# A nanobody against a Patescibacteria response regulatory domain

The nanobody covers a mostly helical surface on a response regulatory domain-containing protein from the Patescibacteria group. A helix near the target's N terminus supplies much of this surface, joined by the following strand and a loop and helix near the C terminus.

Target sequence: MSKKILIIEDETALLYALQSQLAVSGYQPLAADDGEKALKILEKEKPNAIILDIILPKMDGWAFLKKIKSGEKTKNIPVIIVSNLSDEASQARGIELGAKDYLVKTNYTISELVDKIKELTK

Starting nanobody: QVKLQQSGGGLVQPGGSLRLSCAASESILVKVFMGWYRQAPGNQRELVATILDDGSAYYADSVKGRFTISRDNAKNTVYLQMNNLEPGDTAVYYCNLVQRRDEKRPTVYWGQGTQVTVSS

Computed backbone of the complex, before any changes:
């Protein structure tokens, strides 16, 4: 079975580009464009990894990360942050809250981002 | 910008077949994904199949072996052949095109949607 990856991203063009690229790279991508939709998906699905943008409509991305890492059914799912927040404090906070890695969006093309995700989800 | 015009769809009995078409208004066959998504009422839009410009394709597990995505570059058209349809396939089907002209800022275009209904 292909690994499931939940992508949480409010910029729809990036969301669907990532979903498409991950799909042809051998993953089963699940997509949510806000934190509330992501939580509903997590009630029904157990992804092998979560790609999380901290800047989300309707929900504080930091609060979302804390919720995932405190939940008995979700705490062991690796979370990779992919976000435009690039300051050193934000990156440190993501790791401190339990993210596996923090990728700054502007440092990567779509292909490079997918390659990094593949490395981190081996 | 690119326009996507869908055709096909309709009402079919379980076990039946349908073919969906999605024609792009321009010849844009490099660095693109074309794909099919579906959305049943009350659900999120889900990826069904996608095809890259080199012909490599992905299928969701729920449709693998039953659906085939293909493209006709001369007509700028992508197709979804749907065989052995089940009531769970009932949804509005959307085609999309993801253009990666800017490697950091892709563009996404959507078709208008086509109803597929599988009655029992």
């Amino acid at each position: 079975m292909s690994k499931k990856i939940l992508i949480i991203e409010d910029e729809t063009a990036l969301l669907y580009a990532l979903q498409s690229q991950l799909a042809v790279s051998g993953y089963q991508p699940l997509a949510a464009d806000d934190g509330e939709k992501a939580l509903k998906i997590l009630e029904k699905e157990k992804p092998n990894a979560i790609i999380l943008d901290i800047i989300l409509p309707k929900m504080d991305g930091w609060a979302f990360l804390k919720k995932i890492k405190s939940g008995e059914k979700t705490k062991n799912i690796p979370v990779i942050i992919v976000s435009n927040l690039s300051d050193e404090a934000s990156q440190a906070r993501g790791i401190e809250l339990g993210a596996k890695d923090y990728l700054v969006k502007t440092n990567y093309t779509i292909s490079e981002l997918v390659d990094k995700i593949k490395e981190l989800t081996k | 910008q690119v326009k996507l015009q869908q055709s096909g769809g309709g009402l079919v009995q379980p076990g039946g077949s349908l073919r969906l078409s999605c024609a792009a208004s321009e010849s844009i066959l490099v660095k693109v994904f074309m794909g099919w998504y579906r959305q049943a009422p009350g659900n999120q839009r889900e990826l069904v199949a996608t095809i890259l410009d080199d012909g490599s394709a992905y299928y969701a597990d729920s449709v693998k072996g039953r659906f085939t995505i293909s493209r006709d570059n001369a007509k700028n058209t992508v197709y979804l052949q749907m065989n052995n349809l089940e009531p769970g396939d009932t949804a509005v089907y959307y085609c999309n095109l993801v253009q990666r002209r800017d490697e950091k800022r892709p563009t996404v275009y959507w078709g208008q949607g086509t109803q597929v209904t599988v009655s029992s």

Every structure here is computed, and every statement about binding is drawn from those models without any measurement. Numbering runs sequentially along each chain and follows no antibody scheme.

At the start, binder F33 in CDR1 lies against target S20, Q21 and V24, framework residues Y37 and W110 meet target Y16, and CDR3 reaches from target A13 and A17 across to I110. Each mutant is made from the parent, meaning the best design so far, and compared with it.

## CDR2 and the CDR3 loop

Y58F with T107Y is disfavored by the calculation. The nanobody adopts a different pose, taking binder position 58 from target A23 and P29 to A13, L14, A17 and I110. Binder position 107 has no stable contact before or after, and the contacts do not reveal which mutation causes the move.

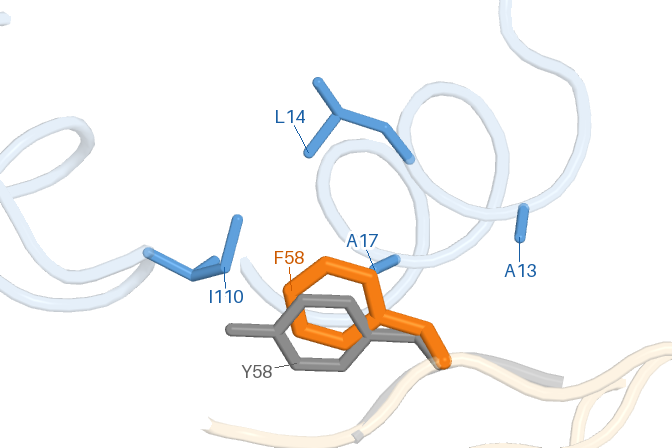
Y58F near target A13, L14, A17 and I110, with the old binder overlaid on the new pose, the old side chain gray, the new one orange and the target residues blue. Here and below, any dashes link polar atoms that lie close in one sampled model; only those that persist from model to model count as bonds in the text.

N96D with E103Y is predicted to be strongly deleterious. Binder Y103 still rests on target T109, but the backbone hydrogen bond to target I110 is gone. Binder position 96 shifts from grazing target Y16 to grazing S20, and binder Q44 gains a hydrogen bond to the backbone of target A31. Either the lost backbone pairing or a poorly solvated D96 could be costly.

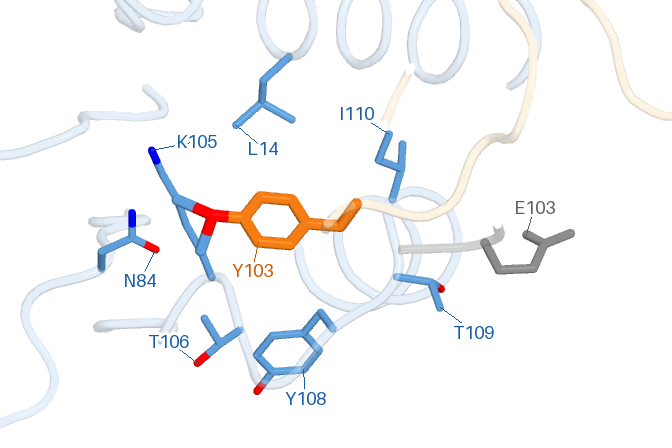
E103Y near target Y108, T109 and I110, with the old binder overlaid on the new pose.

The calculation strongly disfavors F33L, Y58F and P106W together. In the parent, all of these positions touch the target helix, with binder P106 against target A13, A17 and I110. The mutant cannot be placed reliably, so crowding by tryptophan is only a guess.

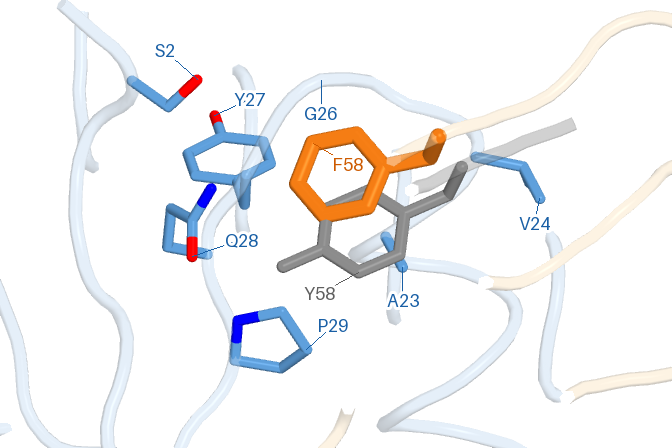
Y58F beside target A23, V24 and P29.

E103Q with P106D is predicted to be deleterious. Binder Q103 loses the backbone bond to target I110, D106 only brushes target A13, and binder K104 no longer bonds to the backbone of target T106. A carboxylate probably suits the nonpolar site of the proline poorly. The starting design remains the parent.

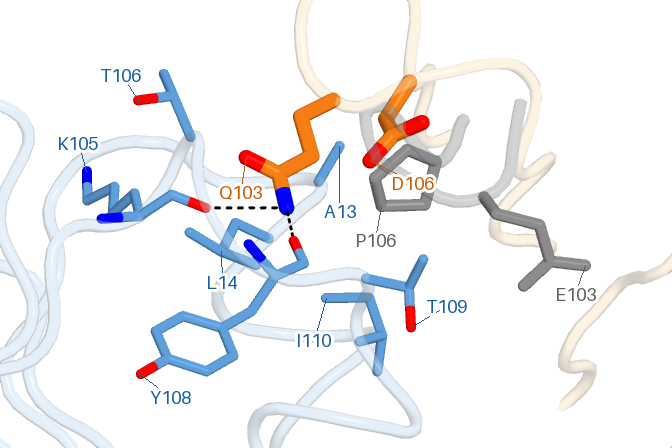
P106D and E103Q near target A13, L14, T109 and I110.

V98L, R100I and K104F together are favored by the calculation. Binder L98 keeps target A17 and also reaches Y16, while I100 gives up the arginine's hydrogen bond to target Q21 for a light touch on A17. Binder F104 loses the lysine's bond to target T106 but extends beyond target Y108 to L14, V82, K105, T109 and I110. Burying a ring in this largely hydrophobic pocket plausibly outweighs the lost bonds, though no mutation is tested alone. Binder T50 also gains contact with target S20, and binder P106 with target L14. This mutant becomes the parent.

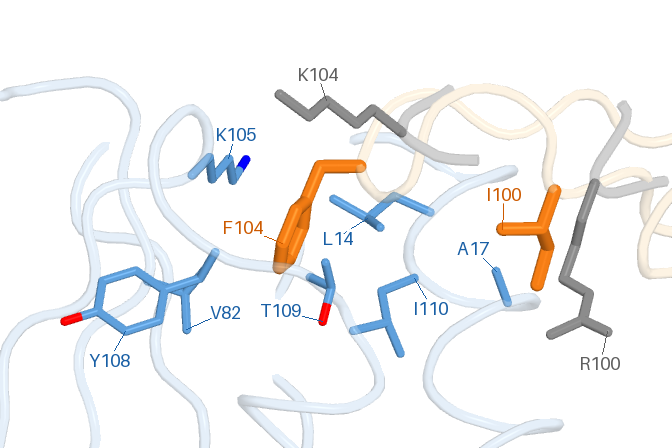
K104F and R100I among target L14, A17, V82, Y108 and I110.

E103K with R105D is predicted to be beneficial. Binder E103 lies on target T109 and bonds to the backbone of I110, whereas K103 only skims I110. Binder position 105 makes no lasting contact either way. Neighboring binder D102, however, now rests on target T109 and pairs backbone to backbone with I110, suggesting an indirect benefit from a resettled loop. Both mutations are carried forward.

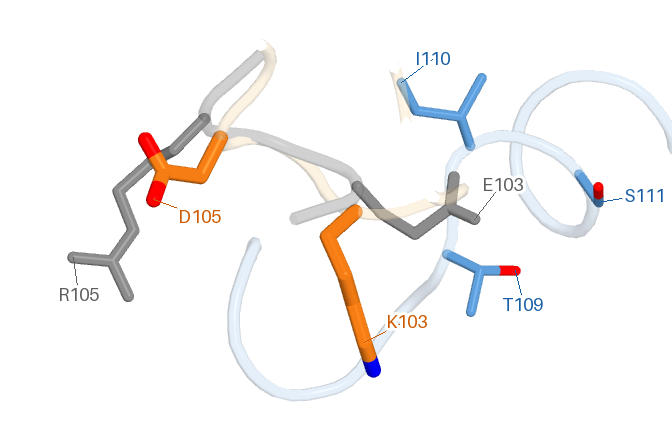
E103K and R105D near target T109, I110 and S111.

## The helix face and the adjoining pocket

F33I, S56G and L98F are strongly disfavored as a set. Binder I33 loses target Q21, G56 loses a faint contact with target V24, and F98 leaves target Y16 to lie along A17, S20 and Q21. Binder I100 also comes off target A17. The redistributed bulk may fit the helix less well, despite new contacts from binder R45 and L52.

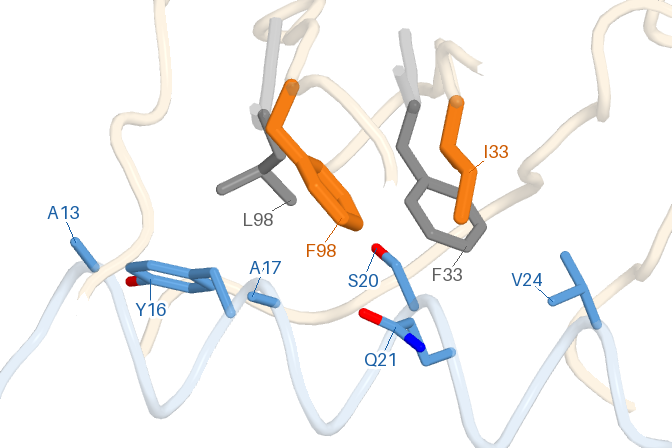
L98F and F33I along target Y16, A17, S20, Q21 and V24.

For F33P, F104R and P106V, the prediction is strongly deleterious. Binder P33 only grazes target S20, and V106 loses target L14. The parent's F104 fills the pocket as far as target L113, but R104 merely skims its rim, consistent with the cost of burying a charge. Binder K103 gains a backbone bond to target I110, apparently too little to compensate.

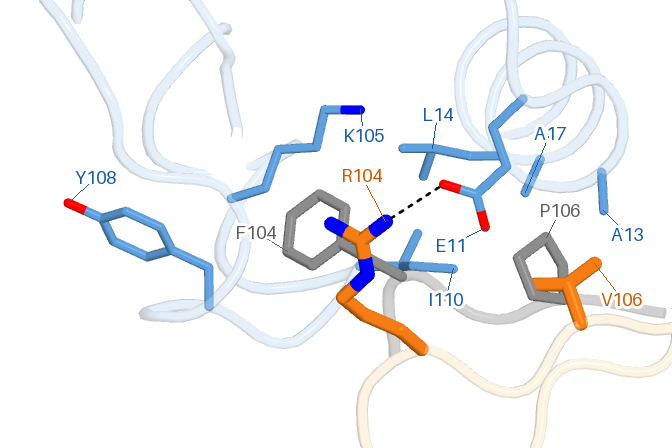
F104R and P106V near target A13, L14, K105 and Y108, with the old binder overlaid on the new pose.

The calculation strongly disfavors Q99D, D102S and F104V. Binder S102 loses the aspartate's hydrogen bonds to target I110 and S111, and V104 makes only glancing contact with the pocket. Binder position 99 stays off the target. Shortening both contacting side chains probably loosens the CDR3 tip.

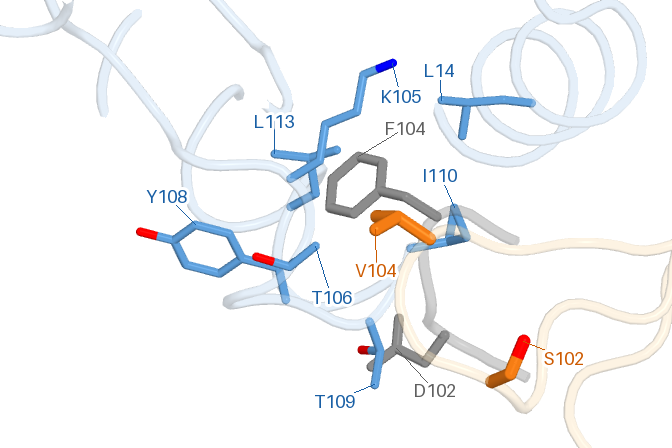
F104V and D102S near target L14, Y108, T109, I110 and L113.

F33P with D102G is predicted to be strongly deleterious. Binder P33 just brushes target S20 and Q21, while G102 retains only a trace of contact with target T109. Target I110 and S111 begin a helix, where exposed backbone amides often welcome an aspartate. Glycine has no side chain to offer them and may also make the loop more flexible.

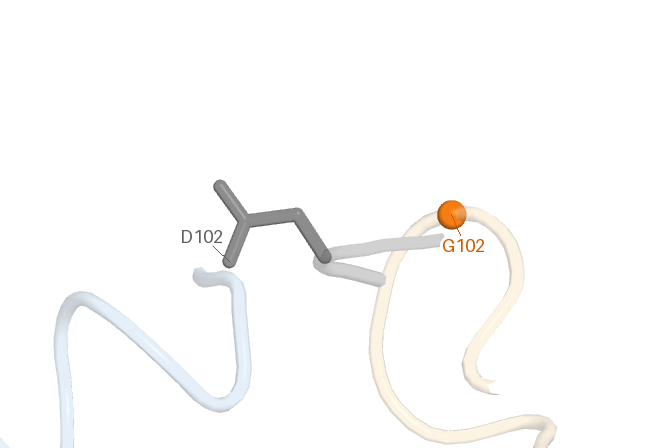
D102G, with the old binder overlaid on the new pose and no target residue near enough to draw.

L98P with F104Q is strongly disfavored. No dependable pose emerges, so new contacts cannot be read. Proline could distort the binder strand that meets target Y16 and A17, while glutamine would offer a polar amide to the pocket that holds the parent's ring.

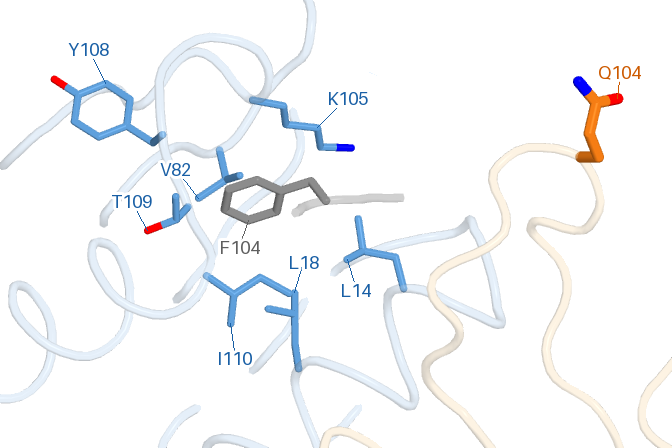
F104Q near target L14, V82, Y108 and I110, with the mutant overlaid on the parent's pose.

A strongly deleterious effect is predicted for K103F with V108K. In the parent, K103 hardly reaches target I110, and V108 sits on target A13. The mutant's placement is too uncertain for contacts to explain the result, although lysine seems a poor partner for that alanine.

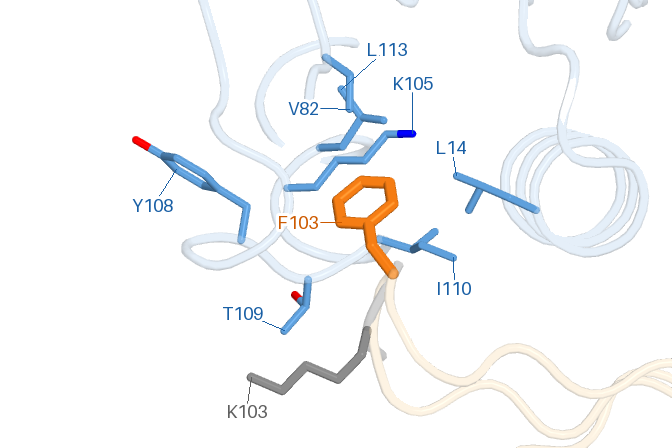
K103F near target Y108, T109 and I110.

## Across the three CDRs

Y58F, I100R and P106V together are strongly disfavored by the calculation. Binder F58 and V106 keep their predecessors' partners, R100 moves from target A17 to Q21, and binder D102 loses its bond to the backbone of target S111. These modest changes do not readily explain so large a penalty.

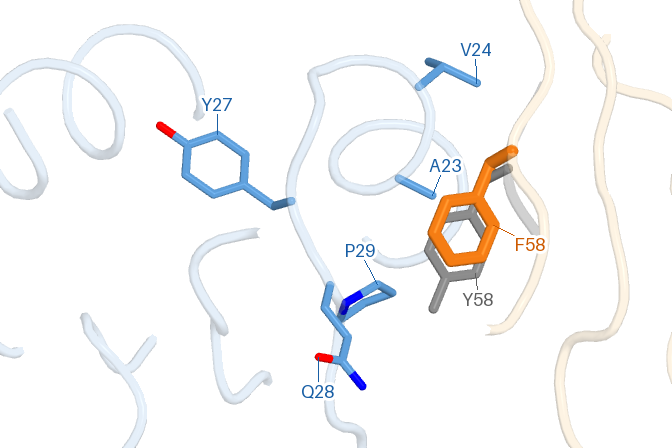
Y58F beside target A23, V24, Q28 and P29.

The combination of A57I, Y58E and D102K is predicted to be strongly deleterious. Binder position 57 remains out of contact, E58 keeps target A23 but exchanges P29 for V24, and binder L98 loses target Y16. Binder K102 disengages from target T109, I110 and S111, as might be expected of a positive charge at the start of a helix.

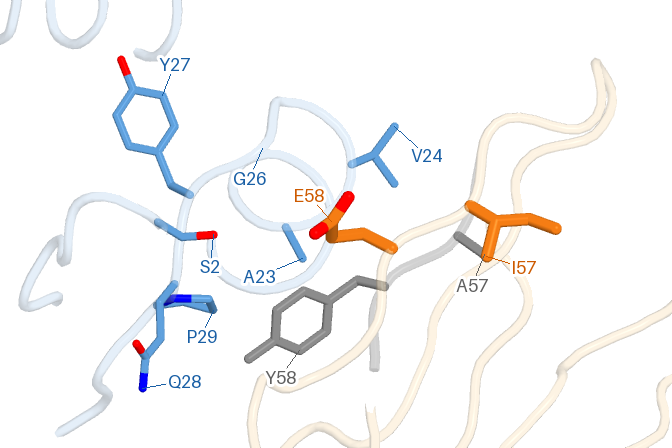
Y58E and A57I near target A23, V24 and P29.

The calculation disfavors F33P, L52T and F104V. Binder P33 makes little contact with the helix, although T52 picks up target V24. Binder V104 keeps target L14 and K105 and forms a backbone bond with Y108, while binder D102 loses its bonds to the target backbone. The new contacts may explain why the penalty is smaller than in the other mutants carrying F33P or F104V.

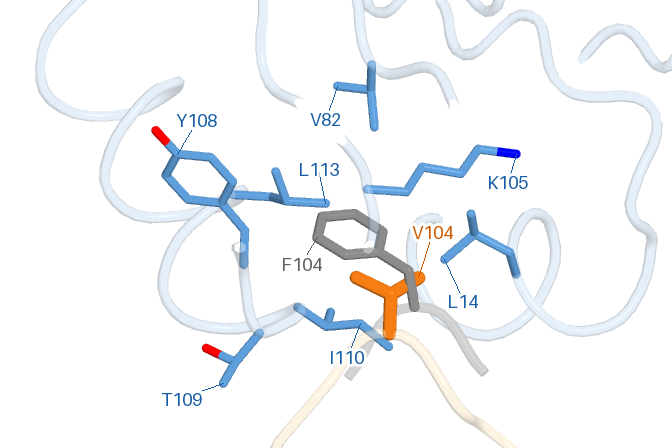
F104V among target L14, V82, K105 and Y108.

F33I, A57V and P106D are jointly predicted to be strongly deleterious. Binder I33 retains target S20, Q21 and V24, and V57 makes no stable contact. Binder D106 only grazes the helix, and binder L98, I100 and V108 lose target Y16, A17 and A13, respectively. As with the earlier P106D mutant, charge against a nonpolar patch is a plausible cause.

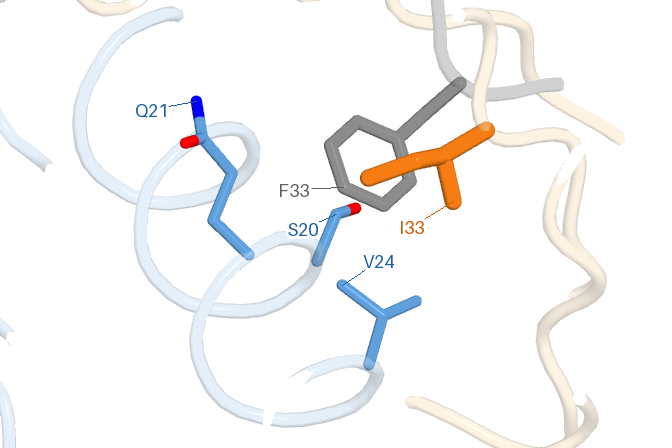
F33I against target S20, Q21 and V24.

## The whole interface

The best design overall carries V98L, R100I, E103K, K104F and R105D. The calculation strongly favors it over the start, with moderate confidence in the modelled interface.

Final nanobody: QVKLQQSGGGLVQPGGSLRLSCAASESILVKVFMGWYRQAPGNQRELVATILDDGSAYYADSVKGRFTISRDNAKNTVYLQMNNLEPGDTAVYYCNLLQIRDKFDPTVYWGQGTQVTVSS

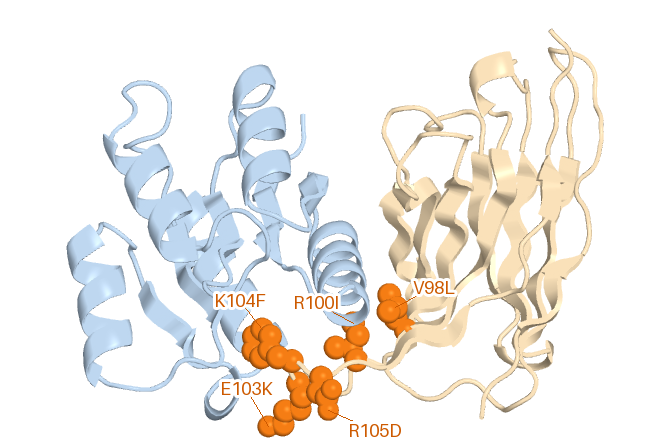
The final complex, with the target pale blue, the binder pale orange and the side chains that differ from the start as orange spheres.

The predictions favor a CDR3 that combines hydrophobic packing with hydrogen bonds to the target backbone. That means an aromatic binder F104 in the pocket around target L14, V82, Y108 and I110, and a short, acidic binder D102 at target I110 and S111, perhaps helped indirectly by binder K103 and D105. Along the helix, the favored design sets nonpolar binder L98, I100, P106 and V108 against the patch formed by target A13, L14, Y16 and A17. It also keeps aromatic binder F33 and Y58 farther along the helix, and the unvaried Y37 and W110 on target Y16.

The predictions disfavor mutants that put small or polar residues at binder position 104, replace D102 or F33, or bring charge to binder positions 106 and 108. Because the mutations always come in combination, each single-position preference remains an inference.